Designing a minibinder for a bacterial transcriptional regulator

The target, a bacterial transcriptional regulator: MISQTTEYALRAVVYLAQHSADSWTTQQIADATHVPAGYLSKVLQGLSRFGIVSSQRGRHGGFQLAKPPSEFSVLEIVNAVEPIRRITKCPMDIPSHAGTLCSLHETLDEAISMIEERFAATTLEDMTHRKDVASGECVFPLIDVSIMKKTKVKKGPKRRGRRKKSEL

The starting design, a 78-residue minibinder: GGPSRDDLPFMVAAAFYPGEDFDRFFRENPDVADRAEEGFLARLFRVLADDPDALAYMRREFPAFGRVFDRWLARRRQ

Here is the predicted structure of the unmutated complex.
């Protein structure tokens, strides 16, 4: 599971990547991505600071990606919003762990490293083929595709019922 | 080996450790304990089982994680 701010940023940039020929206002992006417009305005400002999106003023103004979708990794988006933090030192204040990286946190850091590598290997272009990502219906499976050993282009969206109990 | 499909949701949650979403993941997905036999989560739980000071810390800081660990441990005694 990823943070709400990171999810909203990913929805916004995937939408812009899917519609890269035009500029889009905050409200237009908010409507398409189901992100609250006030929240999205803050997210877009942060993305602009890091050179991920650019904005133009005037009657044709709005936001667009600063570079082609193939030139942005998912990791760049994540790090612009809420940087992944590696664990280099045990954060527990326990005398037996005396400033070293314990086995618990070493295992956590290994997991962090693998996800970081996966995000670095996934471009925004890789995500543009899934309309459900921008709408927020299915962000997790797209990130998952690159991590799975048998990665395949997903078939068209299948409406996944929520975790409704059904007889098995 | 590398991560299994069952590890992936945990590994995504771990990417934002020690953030608020780490413990929320376990609160929303307690059944992950039932599938943690191999891979990163199972390894994490095994390390934790052998370190009482770390376990006390994790239970205090991440209550839902602690409950999922307890569920995992109980199943292994069966």
């Amino acid at each position: 599971m990823i943070s709400q701010t990171t999810e909203y940023a990913l929805r916004a940039v995937v939408y812009l990547a899917q519609h890269s020929a035009d500029s889009w206002t905050t409200q237009q992006i908010a409507d398409a991505t189901h992100v609250p417009a006030g929240y999205l305005s803050k997210v877009l400002q942060g993305l602009s600071r890091f050179g991920i999106v650019s904005s133009q003023r005037g009657r044709h103004g709005g936001f667009q990606l600063a570079k082609p979708p193939s030139e942005f990794s998912v990791l760049e988006i994540v790090n612009a919003v809420e940087p992944i933090r590696r664990i280099t030192k045990c954060p527990m204040d326990i005398p037996s762990h005396a400033g070293t990286l314990c086995s618990l946190h070493e295992t956590l850091d290994e997991a962090i490293s693998m996800i970081e590598e996966r995000f670095a290997a996934t471009t925004l272009e890789d995500m543009t083929h899934r309309k459900d990502v921008a709408s927020g219906e299915c962000v997790f499976p797209l990130i998952d595709v690159s991590i799975m050993k048998k990665t395949k282009v997903k078939k068209g969206p299948k409406r996944r019922g929520r975790r409704k109990k059904s007889e098995l | 080996g590398g991560p299994s499909r069952d590890d992936l949701p945990f590994m995504v949650a771990a990417a934002f450790y020690p953030g608020e979403d780490f413990d929320r993941f376990f609160r929303e997905n307690p059944d992950v304990a039932d599938r943690a036999e191999e891979g990163f989560l199972a390894r994490l739980f095994r390390v934790l089982a052998d370190d009482p000071d770390a376990l006390a810390y994790m239970r205090r800081e991440f209550p839902a994680f602690g409950r999922v660990f307890d569920r995992w441990l109980a199943r292994r005694r069966q």

The site centers on a target helix bearing hydrophobic L104, L108, A111, M114 and I115 beside polar H105, T107 and E110. The binder also reaches the target's N-terminus and its stretch from M92 to H97. All mutations are in the binder, and target residues are always marked as such. Structures and outcomes alike are computed here, not measured.

1. What's the likely effect of D to N at position 51? Result: likely a loss in binding, so the start remains the working design. D51, in a loop, hydrogen-bonds to target H97, while asparagine holds no lasting contact. The two side chains are nearly the same size, which suggests that the charged carboxylate is the better partner for this histidine.

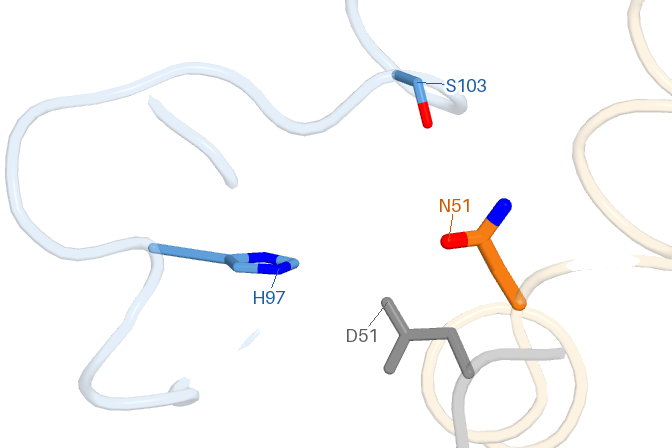
D to N at position 51 near target H97 and S103, with the old side chain gray, the new one orange and target residues blue. These views use one predicted model apiece and draw its polar contacts as dashes; the description keeps to bonds found in a majority of the models.

2. What's the binding verdict on F to E at position 10? Result: indifferent, with no real change predicted, and F10 stays. In helix 1, its ring rests against target L108, whereas glutamate finds no regular partner. F40 also trades target E110 and M114 for target T107. The ring at position 10 apparently contributes little overall.

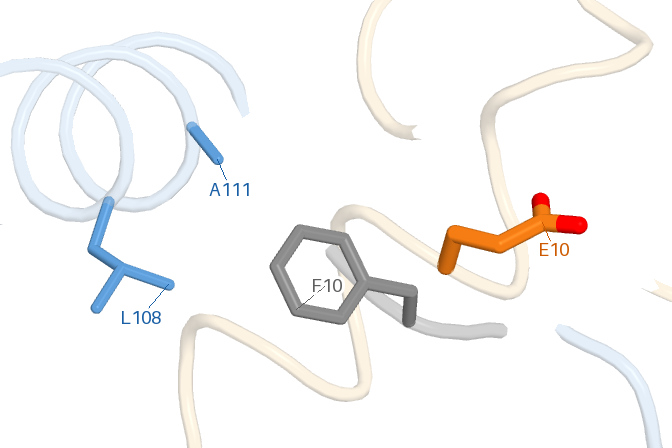
F to E at position 10, with target L108 and A111.

3. Is A to W at position 13, with A to F at position 15, an upgrade? Result: no, a predicted downgrade, and neither is kept. Both helix 1 alanines only graze the target. W13 reaches target M148, and F15 meets target M1, I2, I112 and I115. But the binder shifts, and Y17 loses target I87 and its hydrogen bond to target H105. The added bulk may unseat a better arrangement.

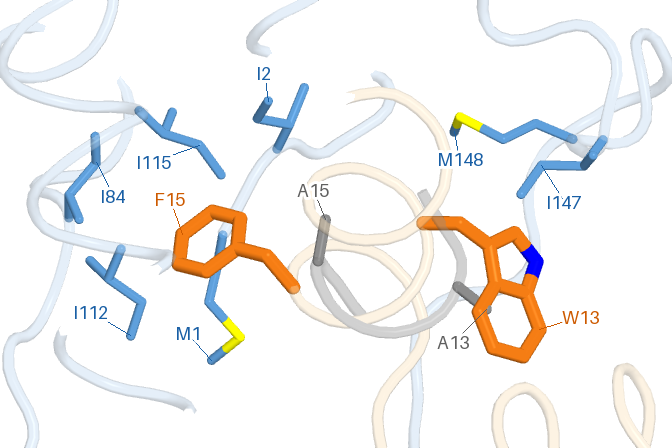
A to W at position 13 and A to F at position 15, with the old binder overlaid on the new pose near target M1, I2, I112, I115 and M148.

4. Is the mutant with P to Q at position 9 and L to M at position 48 an improvement or a regression? Result: a predicted improvement in binding, and it becomes the working design. Q9, in helix 1, only brushes target M1, and M48, in helix 4, touches target L104 more lightly than leucine does. Elsewhere, F40 gains target T107 and A54 gains target L104, while D51 loses its hydrogen bond, so that bond seems dispensable here. Removing proline may steady the helix, but neither mutation can be credited alone.

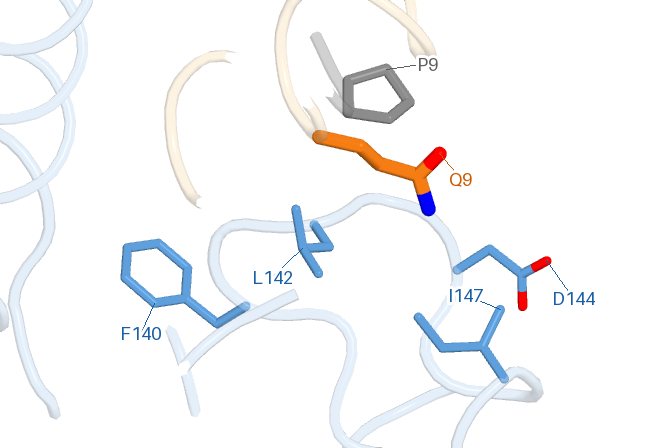
P to Q at position 9, with target F140, L142, D144 and I147.

5. What's the likely effect of Y to F at position 17 with F to L at position 22? Result: likely a loss in binding, and both are dropped. Y17, in a loop, lies against target I87, H105 and L108 and hydrogen-bonds to the histidine. F17 instead meets target M1, I2 and S3, while L22, in helix 2, nearly loses target L108. The hydroxyl may anchor the loop, though the smaller residue at 22 could also be responsible.

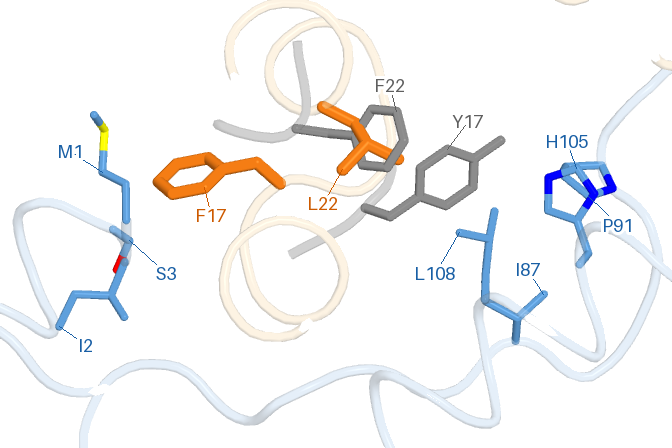
Y to F at position 17 and F to L at position 22, with target M1, I2, S3, I87, H105 and L108.

6. What's the binding verdict on A to Q at position 14? Result: unfavorable, with weaker binding predicted, so A14 stays. This helix 1 alanine skims target A111 and I112, and glutamine merely skims target L108 and I112. Meanwhile F22 loses target L108, and F40 loses target E110 and M114. A longer, polar side chain probably disturbs the packing around it.

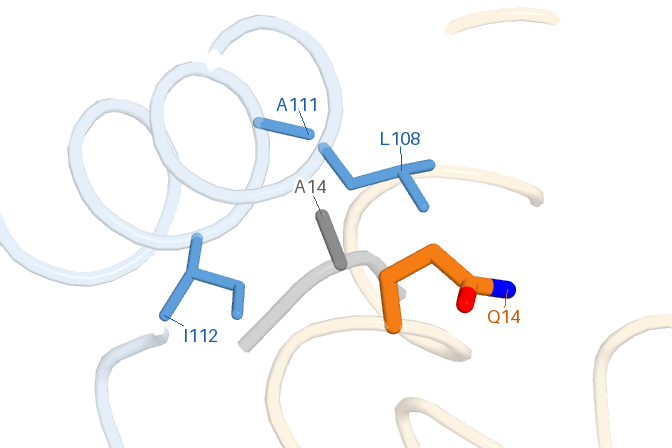
A to Q at position 14, with target L108, A111 and I112.

7. Is M to V at position 11, with V to I at position 12, an upgrade? Result: no, a computed downgrade, and the working design stands. In helix 1, V11 keeps target A111 and I115 but loses target M114, while I12 keeps target I2, I115 and L142 but loses target P141. Hydrogen bonds gained by D51 and D53 apparently fail to offset the lost packing.

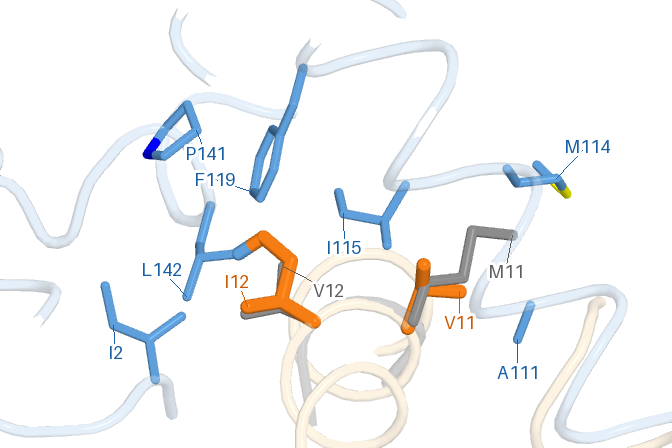
M to V at position 11 and V to I at position 12, with target I2, A111, M114, I115, P141 and L142.

8. In terms of binding, is F to L at position 40 an improvement or a regression? Result: a predicted improvement, and it joins the working design. F40, in helix 4, spreads over target T107, E110, A111 and M114. Leucine keeps only target A111, which F10 now reaches too. A smaller hydrophobic side chain may let its neighbors settle better, even as it touches less itself.

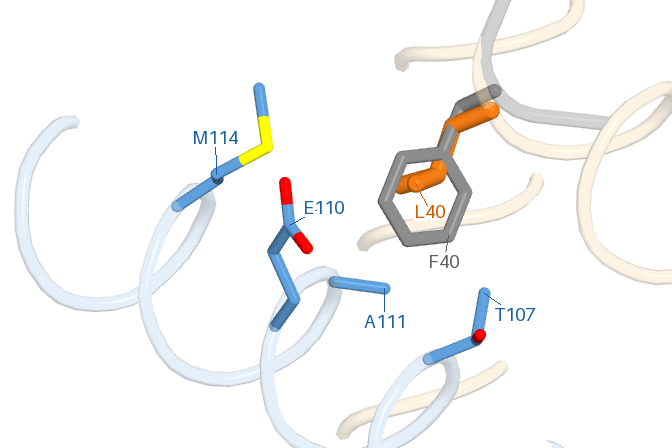
F to L at position 40, with target T107, E110, A111 and M114.

9. What's the likely effect of R to L at position 43? Result: likely a large loss in binding, so R43 stays. This helix 4 arginine forms a salt bridge with target E110, which leucine cannot make. The mutant cannot be placed reliably on the target, so its contacts are unknown, but the charge pair plausibly helps position the binder.

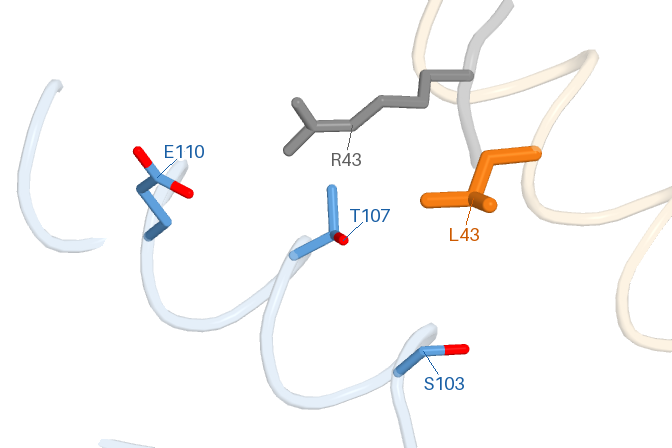
R to L at position 43, with target S103, T107 and E110.

10. What's the binding verdict on M to N at position 11 with Y to Q at position 17? Result: strongly unfavorable, with much weaker binding predicted, and neither is kept. M11 covers target A111, M114 and I115, and Y17 covers target I87, H105 and L108. No dependable bound arrangement emerges for the mutant. Polar amides probably suit these largely hydrophobic patches poorly, though their separate costs are unknown.

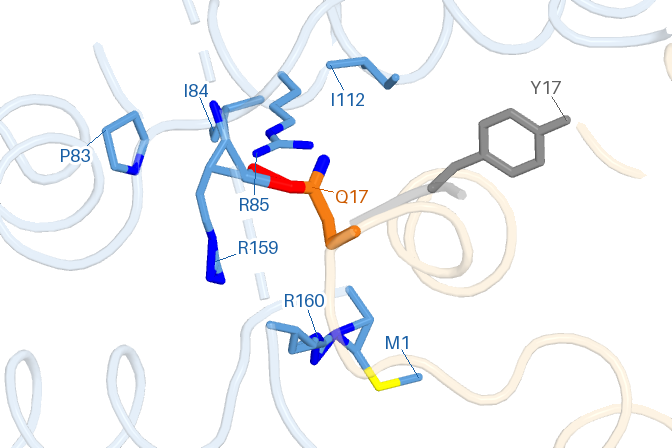
Y to Q at position 17, with target M1, P83, I84, R85 and I112.

11. Is D to P at position 21 an upgrade? Result: yes, a predicted upgrade, and it is carried forward. D21, in helix 2, touches target S3 but puts a negative charge near target E82. Proline nestles against target M1, I2 and S3, and F25 gains target M1. Both relief of repulsion and closer packing may contribute.

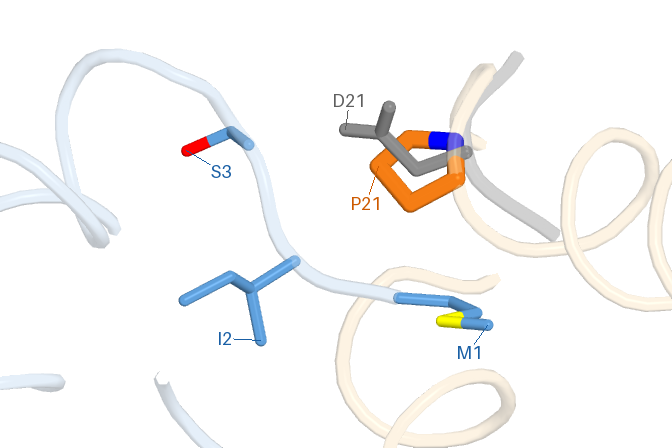
D to P at position 21, with target M1, I2 and S3.

12. Is the mutant with F to L at position 25 and L to H at position 40 an improvement or a regression? Result: a large regression in modelled binding, and both are dropped. In helix 2, L25 loses the ring's contact with target M1. H40 keeps target A111 and adds target E110, but the binder moves and F16 loses target S3 and T6. The shorter side chain at 25, the more polar one at 40, or both could be the cause.

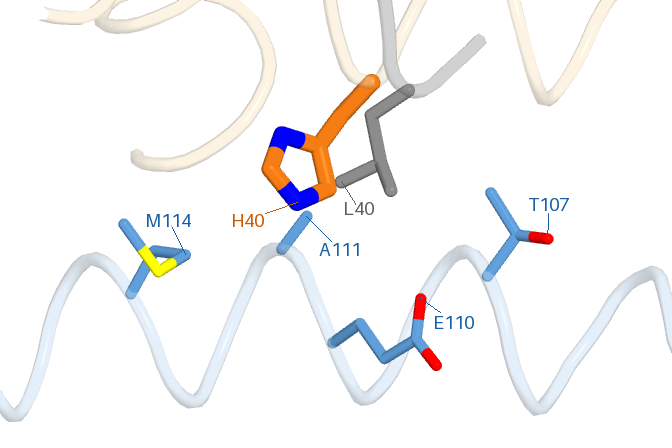
L to H at position 40, with target T107, E110, A111 and M114.

13. What's the likely effect of M to I at position 11 with R to K at position 24? Result: likely a large loss in binding, and the working design stands. I11 retains methionine's partners, target A111, M114 and I115. In helix 2, K24 loses arginine's hydrogen bond to the backbone of target I2, and F25 leaves target M1. This suggests a loosened hold on the target's N-terminus, although branching at position 11 may also cost something.

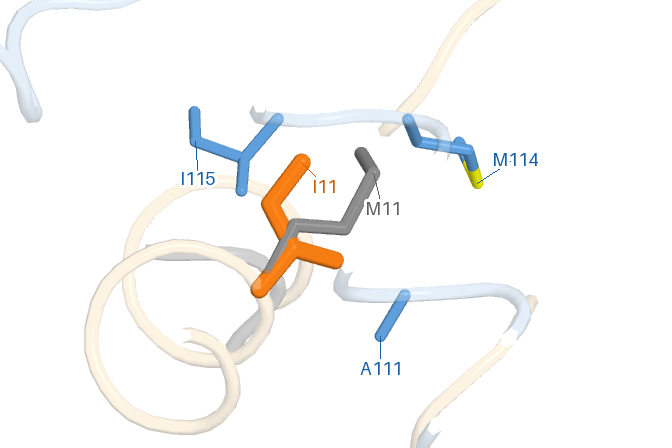
M to I at position 11, with target A111, M114 and I115.

14. What's the binding verdict on F to L at position 16? Result: unfavorable, with weaker binding expected, so F16 stays. From helix 1, its ring spans target I2, S3, T6 and E82. Leucine retains only target I2, and both P21 and R24 lose their contacts with that residue. Hydrophobicity alone seems insufficient here.

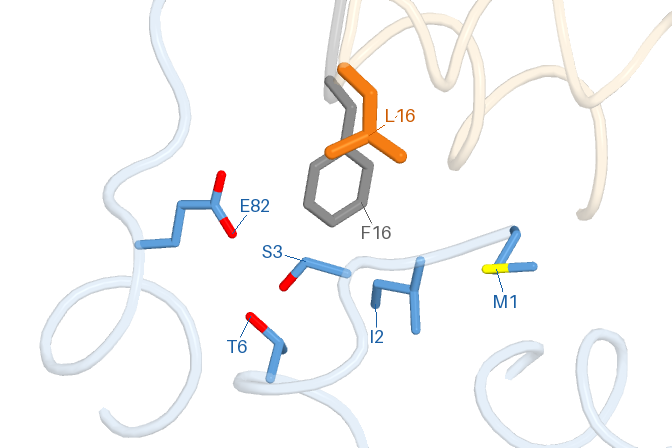
F to L at position 16, with target M1, I2, S3, T6 and E82.

15. Is F to Q at position 16 an upgrade? Result: no, a predicted downgrade, and it is set aside. Glutamine also keeps only target I2, although V12 gains target M1. Since polar and nonpolar replacements give up the same contacts, the broad, flat shape of the ring is probably what matters.

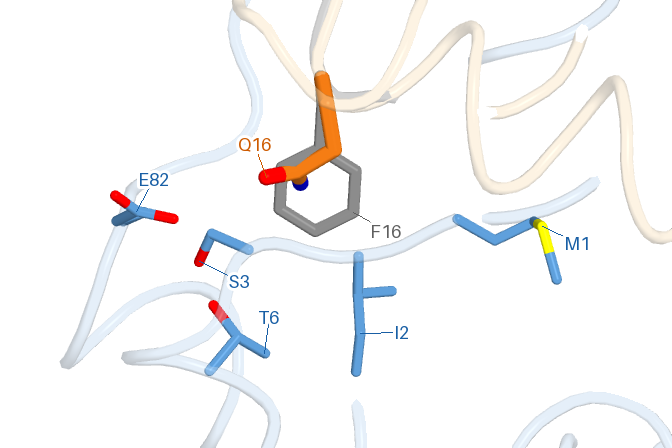
F to Q at position 16, with target M1, I2, S3, T6 and E82.

16. Is the mutant with R to N at position 5 and E to K at position 28 an improvement or a regression? Result: neither; predicted binding is on par, and the working design is unchanged. Position 5, in helix 1, has no persistent target contact either way. In helix 2, K28 leans on target M1, which glutamate only grazes, but the pair brings no evident benefit.

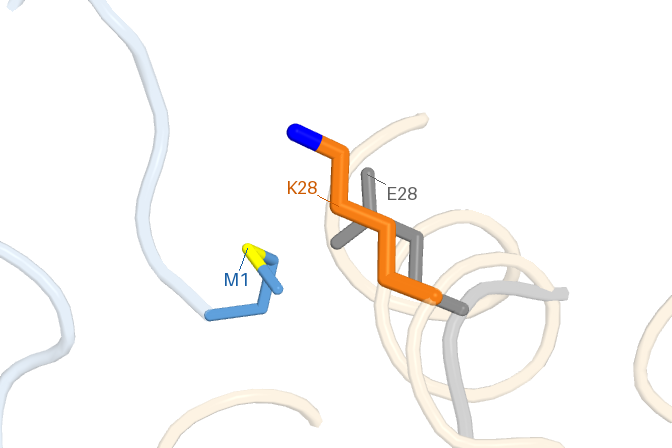
E to K at position 28, with target M1.

The best design overall carries P to Q at position 9, D to P at position 21, F to L at position 40 and L to M at position 48. It is predicted to bind far better than the start, and its interface is modelled with confidence.

Its sequence: GGPSRDDLQFMVAAAFYPGEPFDRFFRENPDVADRAEEGLLARLFRVMADDPDALAYMRREFPAFGRVFDRWLARRRQ

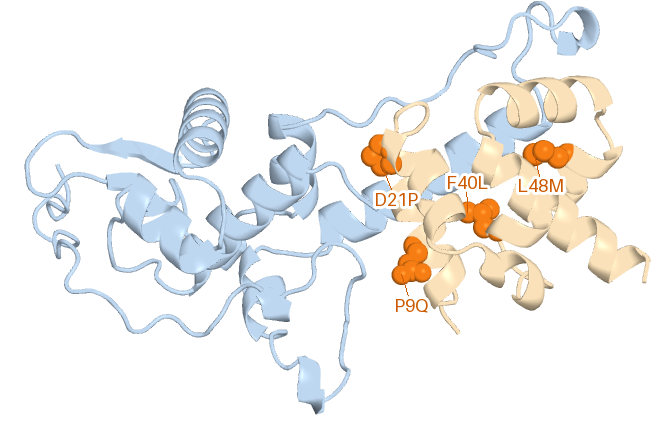
The whole final complex, with the target pale blue, the binder pale orange and side chains that differ from the start as orange spheres.

So what does this target want from a binder? The predictions favor hydrophobic cover for target L104, L108, A111, M114 and I115, supplied here by residues including M11, F22, L40 and L44, with leucine preferred to phenylalanine at 40. Around that patch, they favor arginine at 43 opposite target E110, and aspartate over asparagine at 51 near target H97. At the target's N-terminus, they favor an aromatic ring at 16 and proline at 21. Methionine at 11, hydrogen-bonding tyrosine at 17, arginine at 24 and phenylalanines at 22 and 25 also look worth keeping, though that evidence comes only from paired mutations. The predictions discourage a negative charge at 21 near target E82, glutamine in place of the small A14, and bulky rings at 13 and 15 together.